The starting design is an 82-residue helical minibinder, modelled against a TPR repeat-containing protein from Ferrimonas balearica. It lays its first two helices across a mostly helical patch of the target. All structures and outcomes here are computed predictions, not measurements.

Target sequence: MMRTPFFFLALITLMPPYGSVAEARVPEYVLNPQQVYLVPLGYEDLTDLRRHANLGQLPRCCSAGSLEPMAQQLRARLAQHGNDPRTLALLGQVELEQRLTNQASQRFEQALALDGQQIEALIGLAQLALAQGRKGDYQRYHFLIERHPGLEWPHLAYLAKAQLRLGHTSDAQRLVQQAERKWQRAASPQPK

Starting binder: MEKIQLEFIAYILEILIYLYENYPEGEIPALQQELKDRYKDVLKDVFGPDMTDEEVDEFFNNIFSLNLDEAKAKAEEVEAQI

The predicted pose of the binder on its target:
């Protein structure tokens, strides 16, 4: 006499069948305004980062259609909780992608006035320095970013791209390797 | 010594160790010079704007005189002070 538990079948039929898989790949930071990161790549694995770094190309961060909803979430966060330095810096990153350069610069400066080590603001100011040909200022921000205790693989990905634009191939390769190691630790199934 | 100064020393050592481990010995002098040229102004910002060119040269020459094992040992010593 064979018994089959029905709980197993009922659970399966409640799961979404298709669109949720694509949206489930969206990084958690896009869905949580308090943890919003500008991941410069939008890629799901490190292979695309290495390919773009080797070709001297910059991957796109976000589509134009997603930037304004993200900015609105960050503005709502500021209205609700006041001038949080991280939220200011992330809003600056979105505004920089929207090509609102003066607004973005103001956000980064506000964030650093509240937290002198806010890493997203340092990244934003490094981006501005690089775009304006201020290589010395870029190197000052680069040092502060790379030694930051909150350094993550997306920050390293940006730094590698910046060094590649400057023609510093050895540094770009070093930074890609560091980004790889941090990415592999974050994605590893083994406990460490 | 201030924390930011120790961080800078550790940072330059980290890059030097990478160069030693990943590039042929014949390429190292050019890569060292590139590293020095890139960061000499940051060195002055961190250690003091009055640092002379002689003092800048001495800082980098002392670090670049280290072989791989010495650089790793120095990096560990500096990191322990942070």
């Amino acid at each position: 006499m064979m018994r089959t538990p029905f709980f197993f079948l009922a659970l399966i039929t409640l799961m979404p069948p298709y669109g949720s898989v694509a949206e489930a790949r969206v990084p958690e930071y896009v869905l949580n305004p308090q943890q919003v990161y500008l991941v410069p790549l939008g890629y799901e694995d490190l292979t695309d980062l290495r390919r773009h770094a080797n070709l001297g190309q910059l991957p796109r961060c976000c589509s134009a259609g997603s930037l304004e909803p993200m900015a609105q979430q960050l503005r709502a966060r500021l209205a609700q909780h006041g001038n949080d330095p991280r939220t200011l810096a992330l809003l600056g990153q979105v505004e920089l992608e929207q090509r609102l350069t003066n607004q973005a610069s103001q956000r980064f400066e506000q964030a650093l006035a509240l937290d002198g080590q806010q890493i997203e603001a340092l990244i934003g100011l490094a981006q501005l320095a690089l775009a304006q040909g201020r290589k010395g200022d870029y190197q000052r921000y680069h040092f502060l970013i790379e030694r930051h205790p909150g350094l993550e693989w997306p920050h390293l990905a940006y730094l590698a791209k910046a060094q590649l634009r400057l023609g510093h191939t050895s540094d770009a390769q070093r930074l890609v390797q560091q980004a790889e190691r941090k990415w592999q630790r974050a994605a590893s199934p083994q406990p460490k | 010594m201030e924390k930011i100064q120790l961080e800078f020393i550790a940072y330059i050592l980290e890059i030097l160790i990478y160069l030693y481990e990943n590039y042929p010995e014949g390429e190292i002098p050019a890569l060292q010079q590139e590293l020095k040229d890139r960061y000499k102004d940051v060195l002055k910002d961190v250690f003091g704007p009055d640092m002379t060119d002689e003092e800048v040269d001495e800082f980098f020459n002392n670090i670049f005189s280290l072989n791989l094992d010495e650089a790793k040992a120095k990096a560990e010593e500096v990191e322990a002070q942070i």

On the binder's first helix, Ile4, Phe8 and Tyr11 gather around the target's Phe143, while Ile15 and Tyr18 rest against its Arg174. The second helix covers target Gln139, Arg140 and His168. Three binder glutamates, Glu7, Glu14 and Glu79, form salt bridges with target Arg147. Each step below modifies the baseline, meaning the best design so far, and is compared with it.

Glu14Ala with Glu79Ile strongly disfavors predicted binding. Both glutamates pair with target Arg147, and Glu14 also hydrogen-bonds to target Gln178, though it sits near the like-charged Glu146. The variant has no reliable pose. Removing two charged partners of one arginine may be too much, but the cost can't be divided between them. The baseline stays.

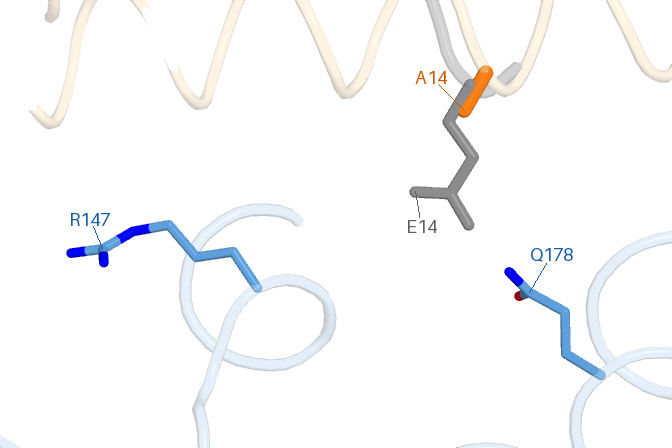
Glu14Ala near target Arg147 and Gln178, with the old side chain in gray, the new one in orange and target residues in blue. Dashes in these pictures mark polar contacts in a single prediction; a bond that most other predictions lack is treated as absent in the text.

What Phe8Val and Tyr11Ile do to modelled binding is weaken it sharply. Both original rings lie against target Phe143, and Tyr11 also touches target Arg147 and hydrogen-bonds to His142 and Glu146. With the substitutions, the binder can't be placed confidently. The smaller, branched side chains probably cover less of this surface, and neither is kept.

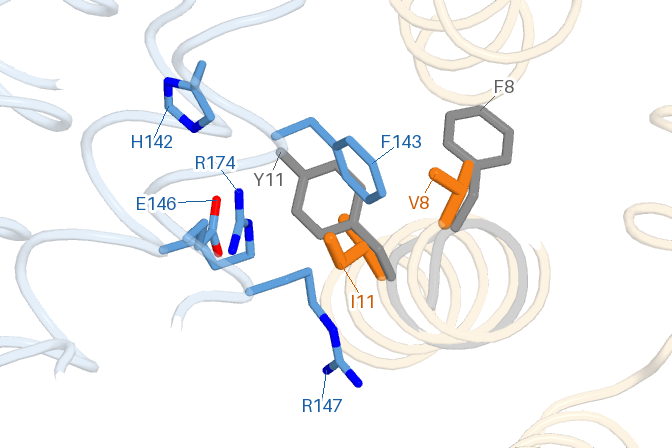
Phe8Val and Tyr11Ile, laid onto the earlier pose, with target His142, Phe143, Glu146 and Arg147.

If we introduce Tyr23Lys, we see tighter predicted binding. In the loop after the binder's first helix, lysine rests on target Ser170 and hydrogen-bonds to Gln173, just as tyrosine does. A flexible hydrogen-bond donor is a reasonable fit for this polar spot, but the unchanged contacts don't explain the gain. Lys23 joins the baseline.

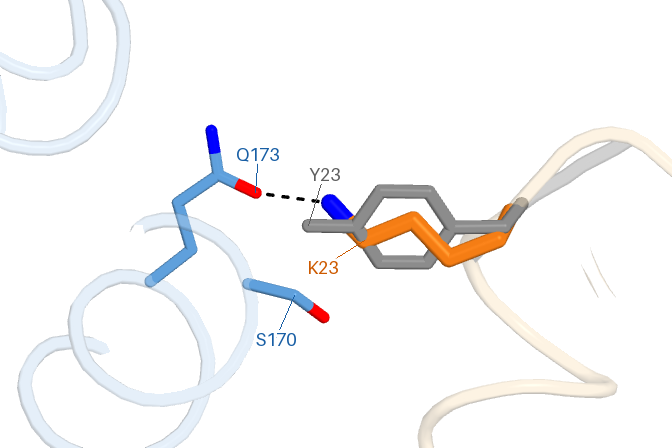
Tyr23Lys beside target Ser170 and Gln173, with the old binder laid onto the new pose.

Ala10Pro with Ile15Thr is worth a look, because it badly impairs computed binding. Position 10 only grazes target Arg147 either way, but where Ile15 presses on target Arg174, threonine merely brushes it and Asp171. Binder Tyr11, Glu14 and Tyr18 each lose a hydrogen bond too. Proline may distort the first helix while the smaller threonine loosens its packing. Both are dropped.

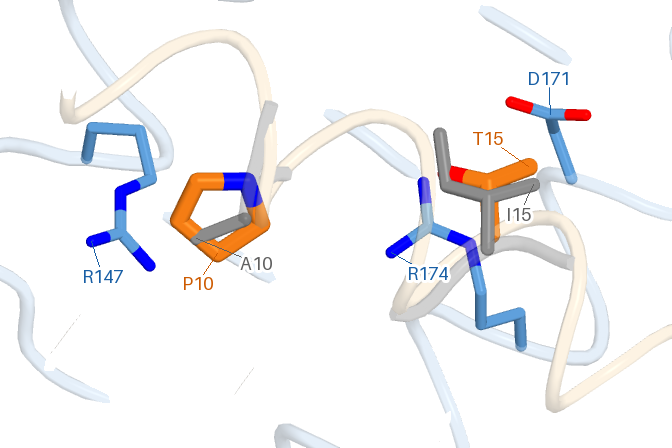
Ala10Pro and Ile15Thr with target Arg147, Asp171 and Arg174.

Set against the baseline, Ile4Val with Asn22Thr is predicted to underperform. Valine still meets target Phe143, though with one carbon fewer, and threonine gives up Asn22's faint contact with target Gln177. Either small loss, at opposite ends of the first helix, could be responsible. The baseline is unchanged.

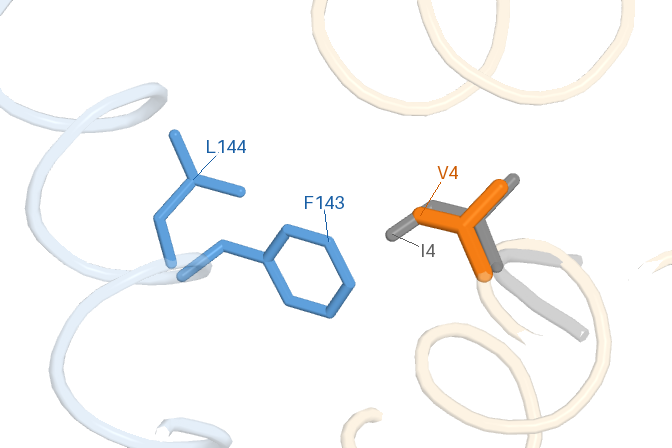
Ile4Val beside target Phe143 and Leu144.

Ala10Ser, in the binder's first helix, has a roughly neutral influence on predicted binding. Serine skims target Arg147 as alanine does, so the added hydroxyl appears to find nothing useful to do. Ala10 stays.

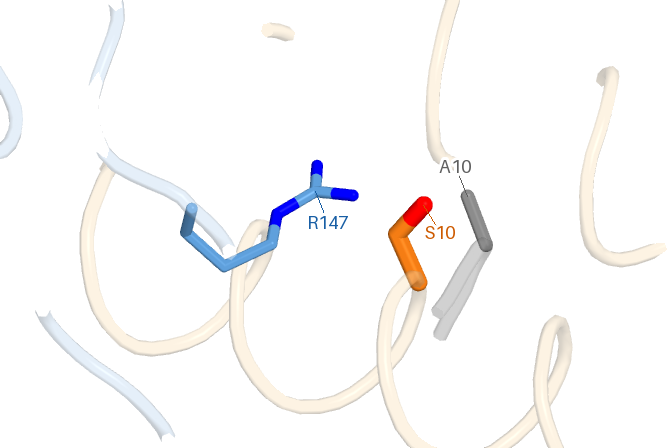
Ala10Ser beside target Arg147.

The expected effect of Asp45Lys is to weaken binding greatly. Asp45, on the second helix, lies against target Arg140 and forms a salt bridge with it. The lysine variant yields no dependable complex, most likely because an attraction has become a repulsion between positive charges. Asp45 is retained.

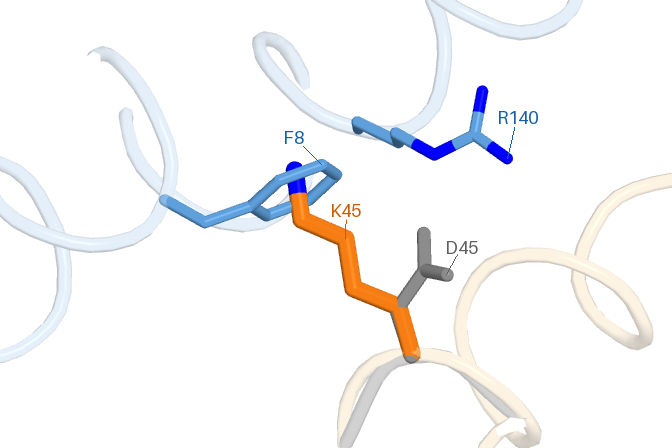
Asp45Lys, laid onto the earlier pose, near target Arg140.

With Tyr18Pro in place, we see looser modelled binding. Tyr18 spreads over target Gln173, Arg174 and Gln177 and hydrogen-bonds to the Arg174 backbone, whereas proline keeps only the packing against Arg174. Elsewhere, binder Ile15 loses its hold on that arginine, Tyr11 trades its bond to target Glu146 for contact with His142, and Lys23 shifts its bond from target Gln173 to Ser170. Lost surface and a strained helix are both plausible causes, and Tyr18 stays.

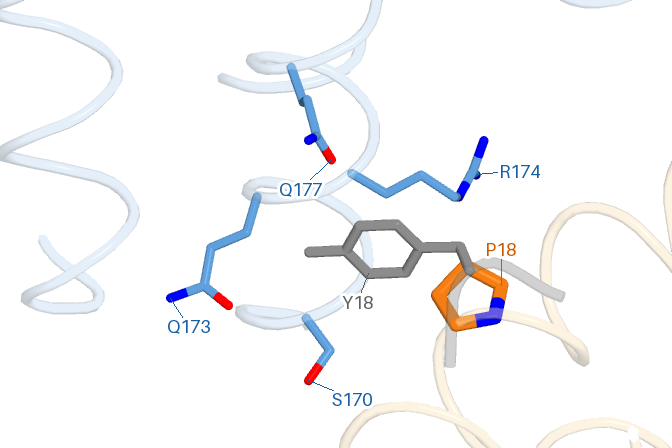
Tyr18Pro with target Ser170, Gln173, Arg174 and Gln177.

Glu7Ala with Phe8Ile deserves a look, because it severely impairs predicted binding. The pair removes a salt bridge to target Arg147 and a ring that sits on target Phe143, and no trustworthy pose emerges. Replacing Phe8 has again gone poorly, but again in company, so its own share is uncertain. Neither substitution carries forward.

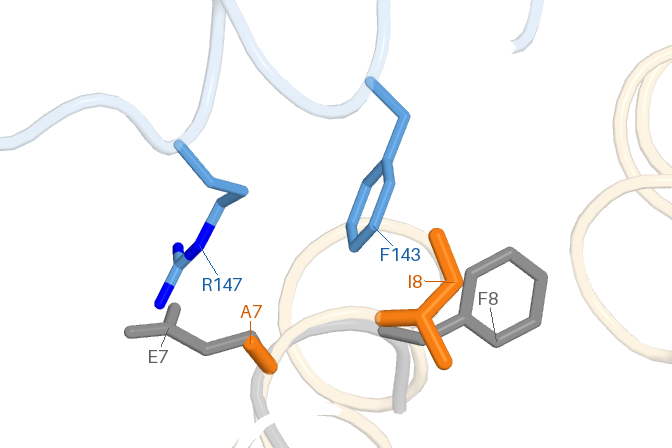
Glu7Ala and Phe8Ile, laid onto the earlier pose, with target Phe143 and Arg147.

Arg38Glu together with Glu79Asn outperforms the baseline in the predictions. On the second helix, Glu38 keeps the arginine's packing against target Gln139 and His168 and its hydrogen bond to His168, but a salt bridge with Asp171 becomes a meeting of like charges. On the fourth helix, Asn79 lets go of target Arg147.

Losing two salt bridges hardly explains an improvement. Binder Glu34 does newly settle against target His168, which may help, but neither substitution can take the credit alone. Both enter the baseline alongside Lys23.

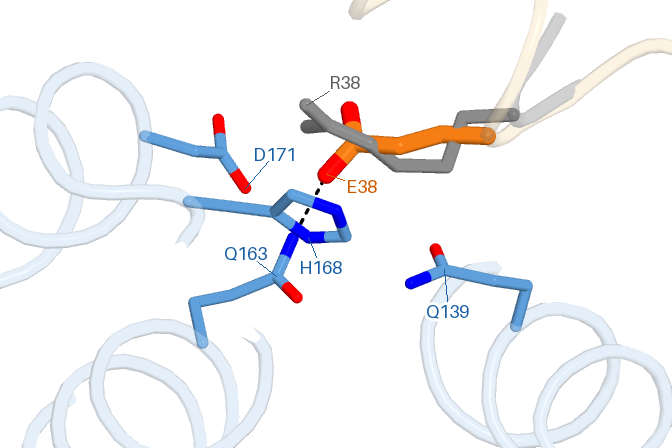
Arg38Glu with target Gln139, Gln163, His168 and Asp171.

Asp41Met, in the binder's second helix, has little influence on computed binding. Both side chains make only glancing contact with target Arg140, which suggests that this charge matters much less than that of nearby Asp45. The baseline keeps Asp41.

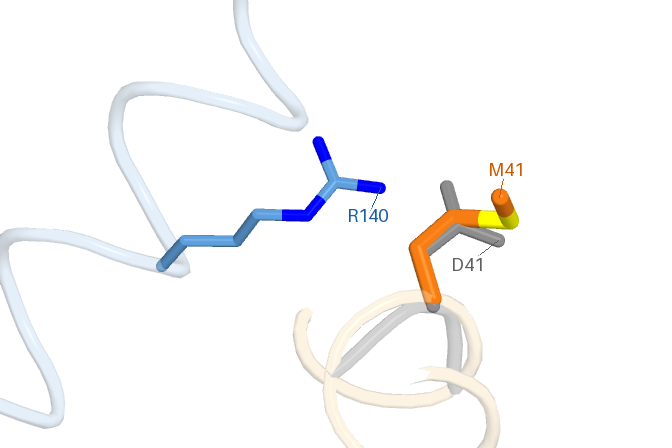
Asp41Met beside target Arg140.

What Lys23Ser and Val42Asp do to predicted binding is weaken it drastically. Val42 nestles among target Gln139, Arg140 and Phe143, while Lys23 reaches Ser170 and Gln173. The variant has no convincing placement to inspect. Burying a charge beside an aromatic ring is probably costly, and serine may be too short to keep the loop's hydrogen bond. Both are set aside.

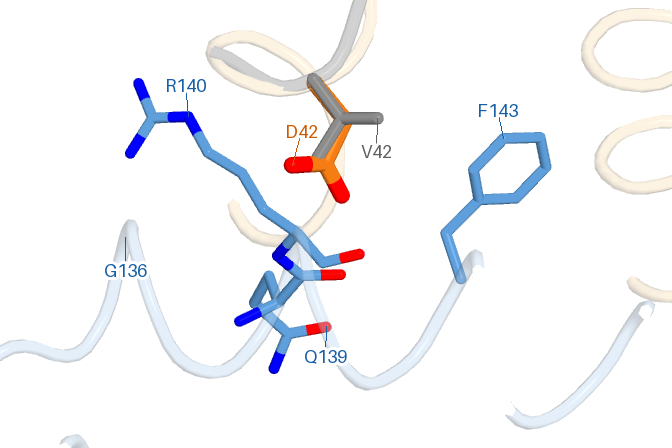
Val42Asp, laid onto the earlier pose, with target Gln139, Arg140 and Phe143.

If we introduce Lys23Leu and Glu34Thr, we see much looser modelled binding. Leucine cannot make the hydrogen bond to target Gln173 and hardly reaches Ser170, while Thr34 retains only a trace of the contact with target His168. Binder Tyr18 also loses its bond to the target backbone. These neighboring losses may add up, and the baseline stands.

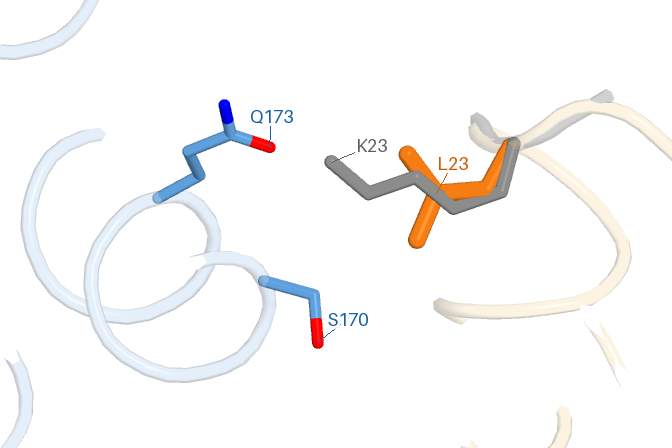
Lys23Leu beside target Ser170 and Gln173.

Glu7Tyr merits attention, because it greatly impairs expected binding. Tyrosine cannot replace the salt bridge to target Arg147, and the binder's position becomes uncertain. Both variants lacking Glu7 fare badly, which points to the charge, although the ring's bulk could also contribute here. Glu7 remains.

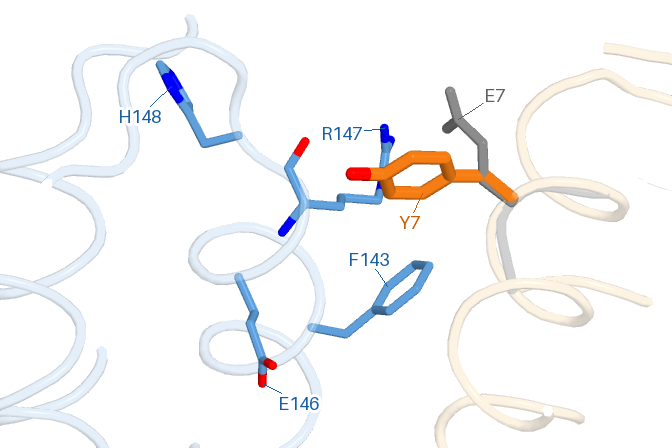
Glu7Tyr, laid onto the earlier pose, with target Phe143, Glu146, Arg147 and His148.

Compared with the baseline, Tyr11Phe with Tyr18Trp comes out ahead in predicted binding. Phe11 gives up the hydrogen bond to target Glu146 but lies against Phe143, Glu146 and Arg147. Trp18 covers target Gln173, Arg174 and Gln177, and hydrogen-bonds to Gln177 in place of the Arg174 backbone. The ring at position 11 seems to matter more than its hydroxyl, and tryptophan's broad face may suit the long target side chains beneath it. Their separate effects are unknown, and both are kept.

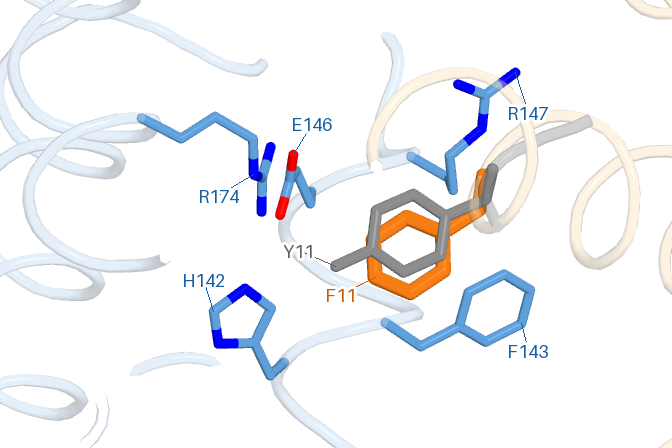
Tyr11Phe with target His142, Phe143, Glu146, Arg147 and Arg174.

The best design overall carries Tyr11Phe, Tyr18Trp, Tyr23Lys, Arg38Glu and Glu79Asn, and its predicted binding is far better than that of the start, with a confidently modelled interface.

Final binder: MEKIQLEFIAFILEILIWLYENKPEGEIPALQQELKDEYKDVLKDVFGPDMTDEEVDEFFNNIFSLNLDEAKAKAEEVNAQI

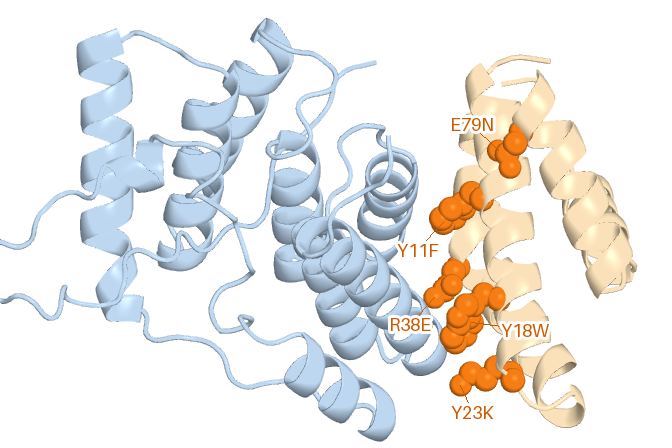
The whole final complex, with the target in pale blue, the binder in pale orange and side chains that differ from the start as orange spheres.

The predictions favor a binder that surrounds target Phe143 with nonpolar side chains: isoleucine at 4, aromatic rings at 8 and 11, and valine at 42. Around target Arg174, they favor isoleucine at 15 and a large aromatic at 18, with lysine at 23 reaching for target Gln173. Binder Glu34, Glu38 and Tyr39 cover target His168 and Gln139. Many of these preferences rest on paired substitutions, and Tyr39 is never varied.

Charge appears to matter selectively. Single substitutions support acidic residues at binder position 45, facing target Arg140, and at 7, even though Glu14 is the clear partner of target Arg147 in the final model. The salt bridges from positions 38 and 79 can be given up together, and the peripheral positions 10 and 41 tolerate serine and methionine, respectively. The predictions argue against proline in the first helix, smaller or charged side chains in the nonpolar patch around target Phe143, and a positive charge opposite target Arg140.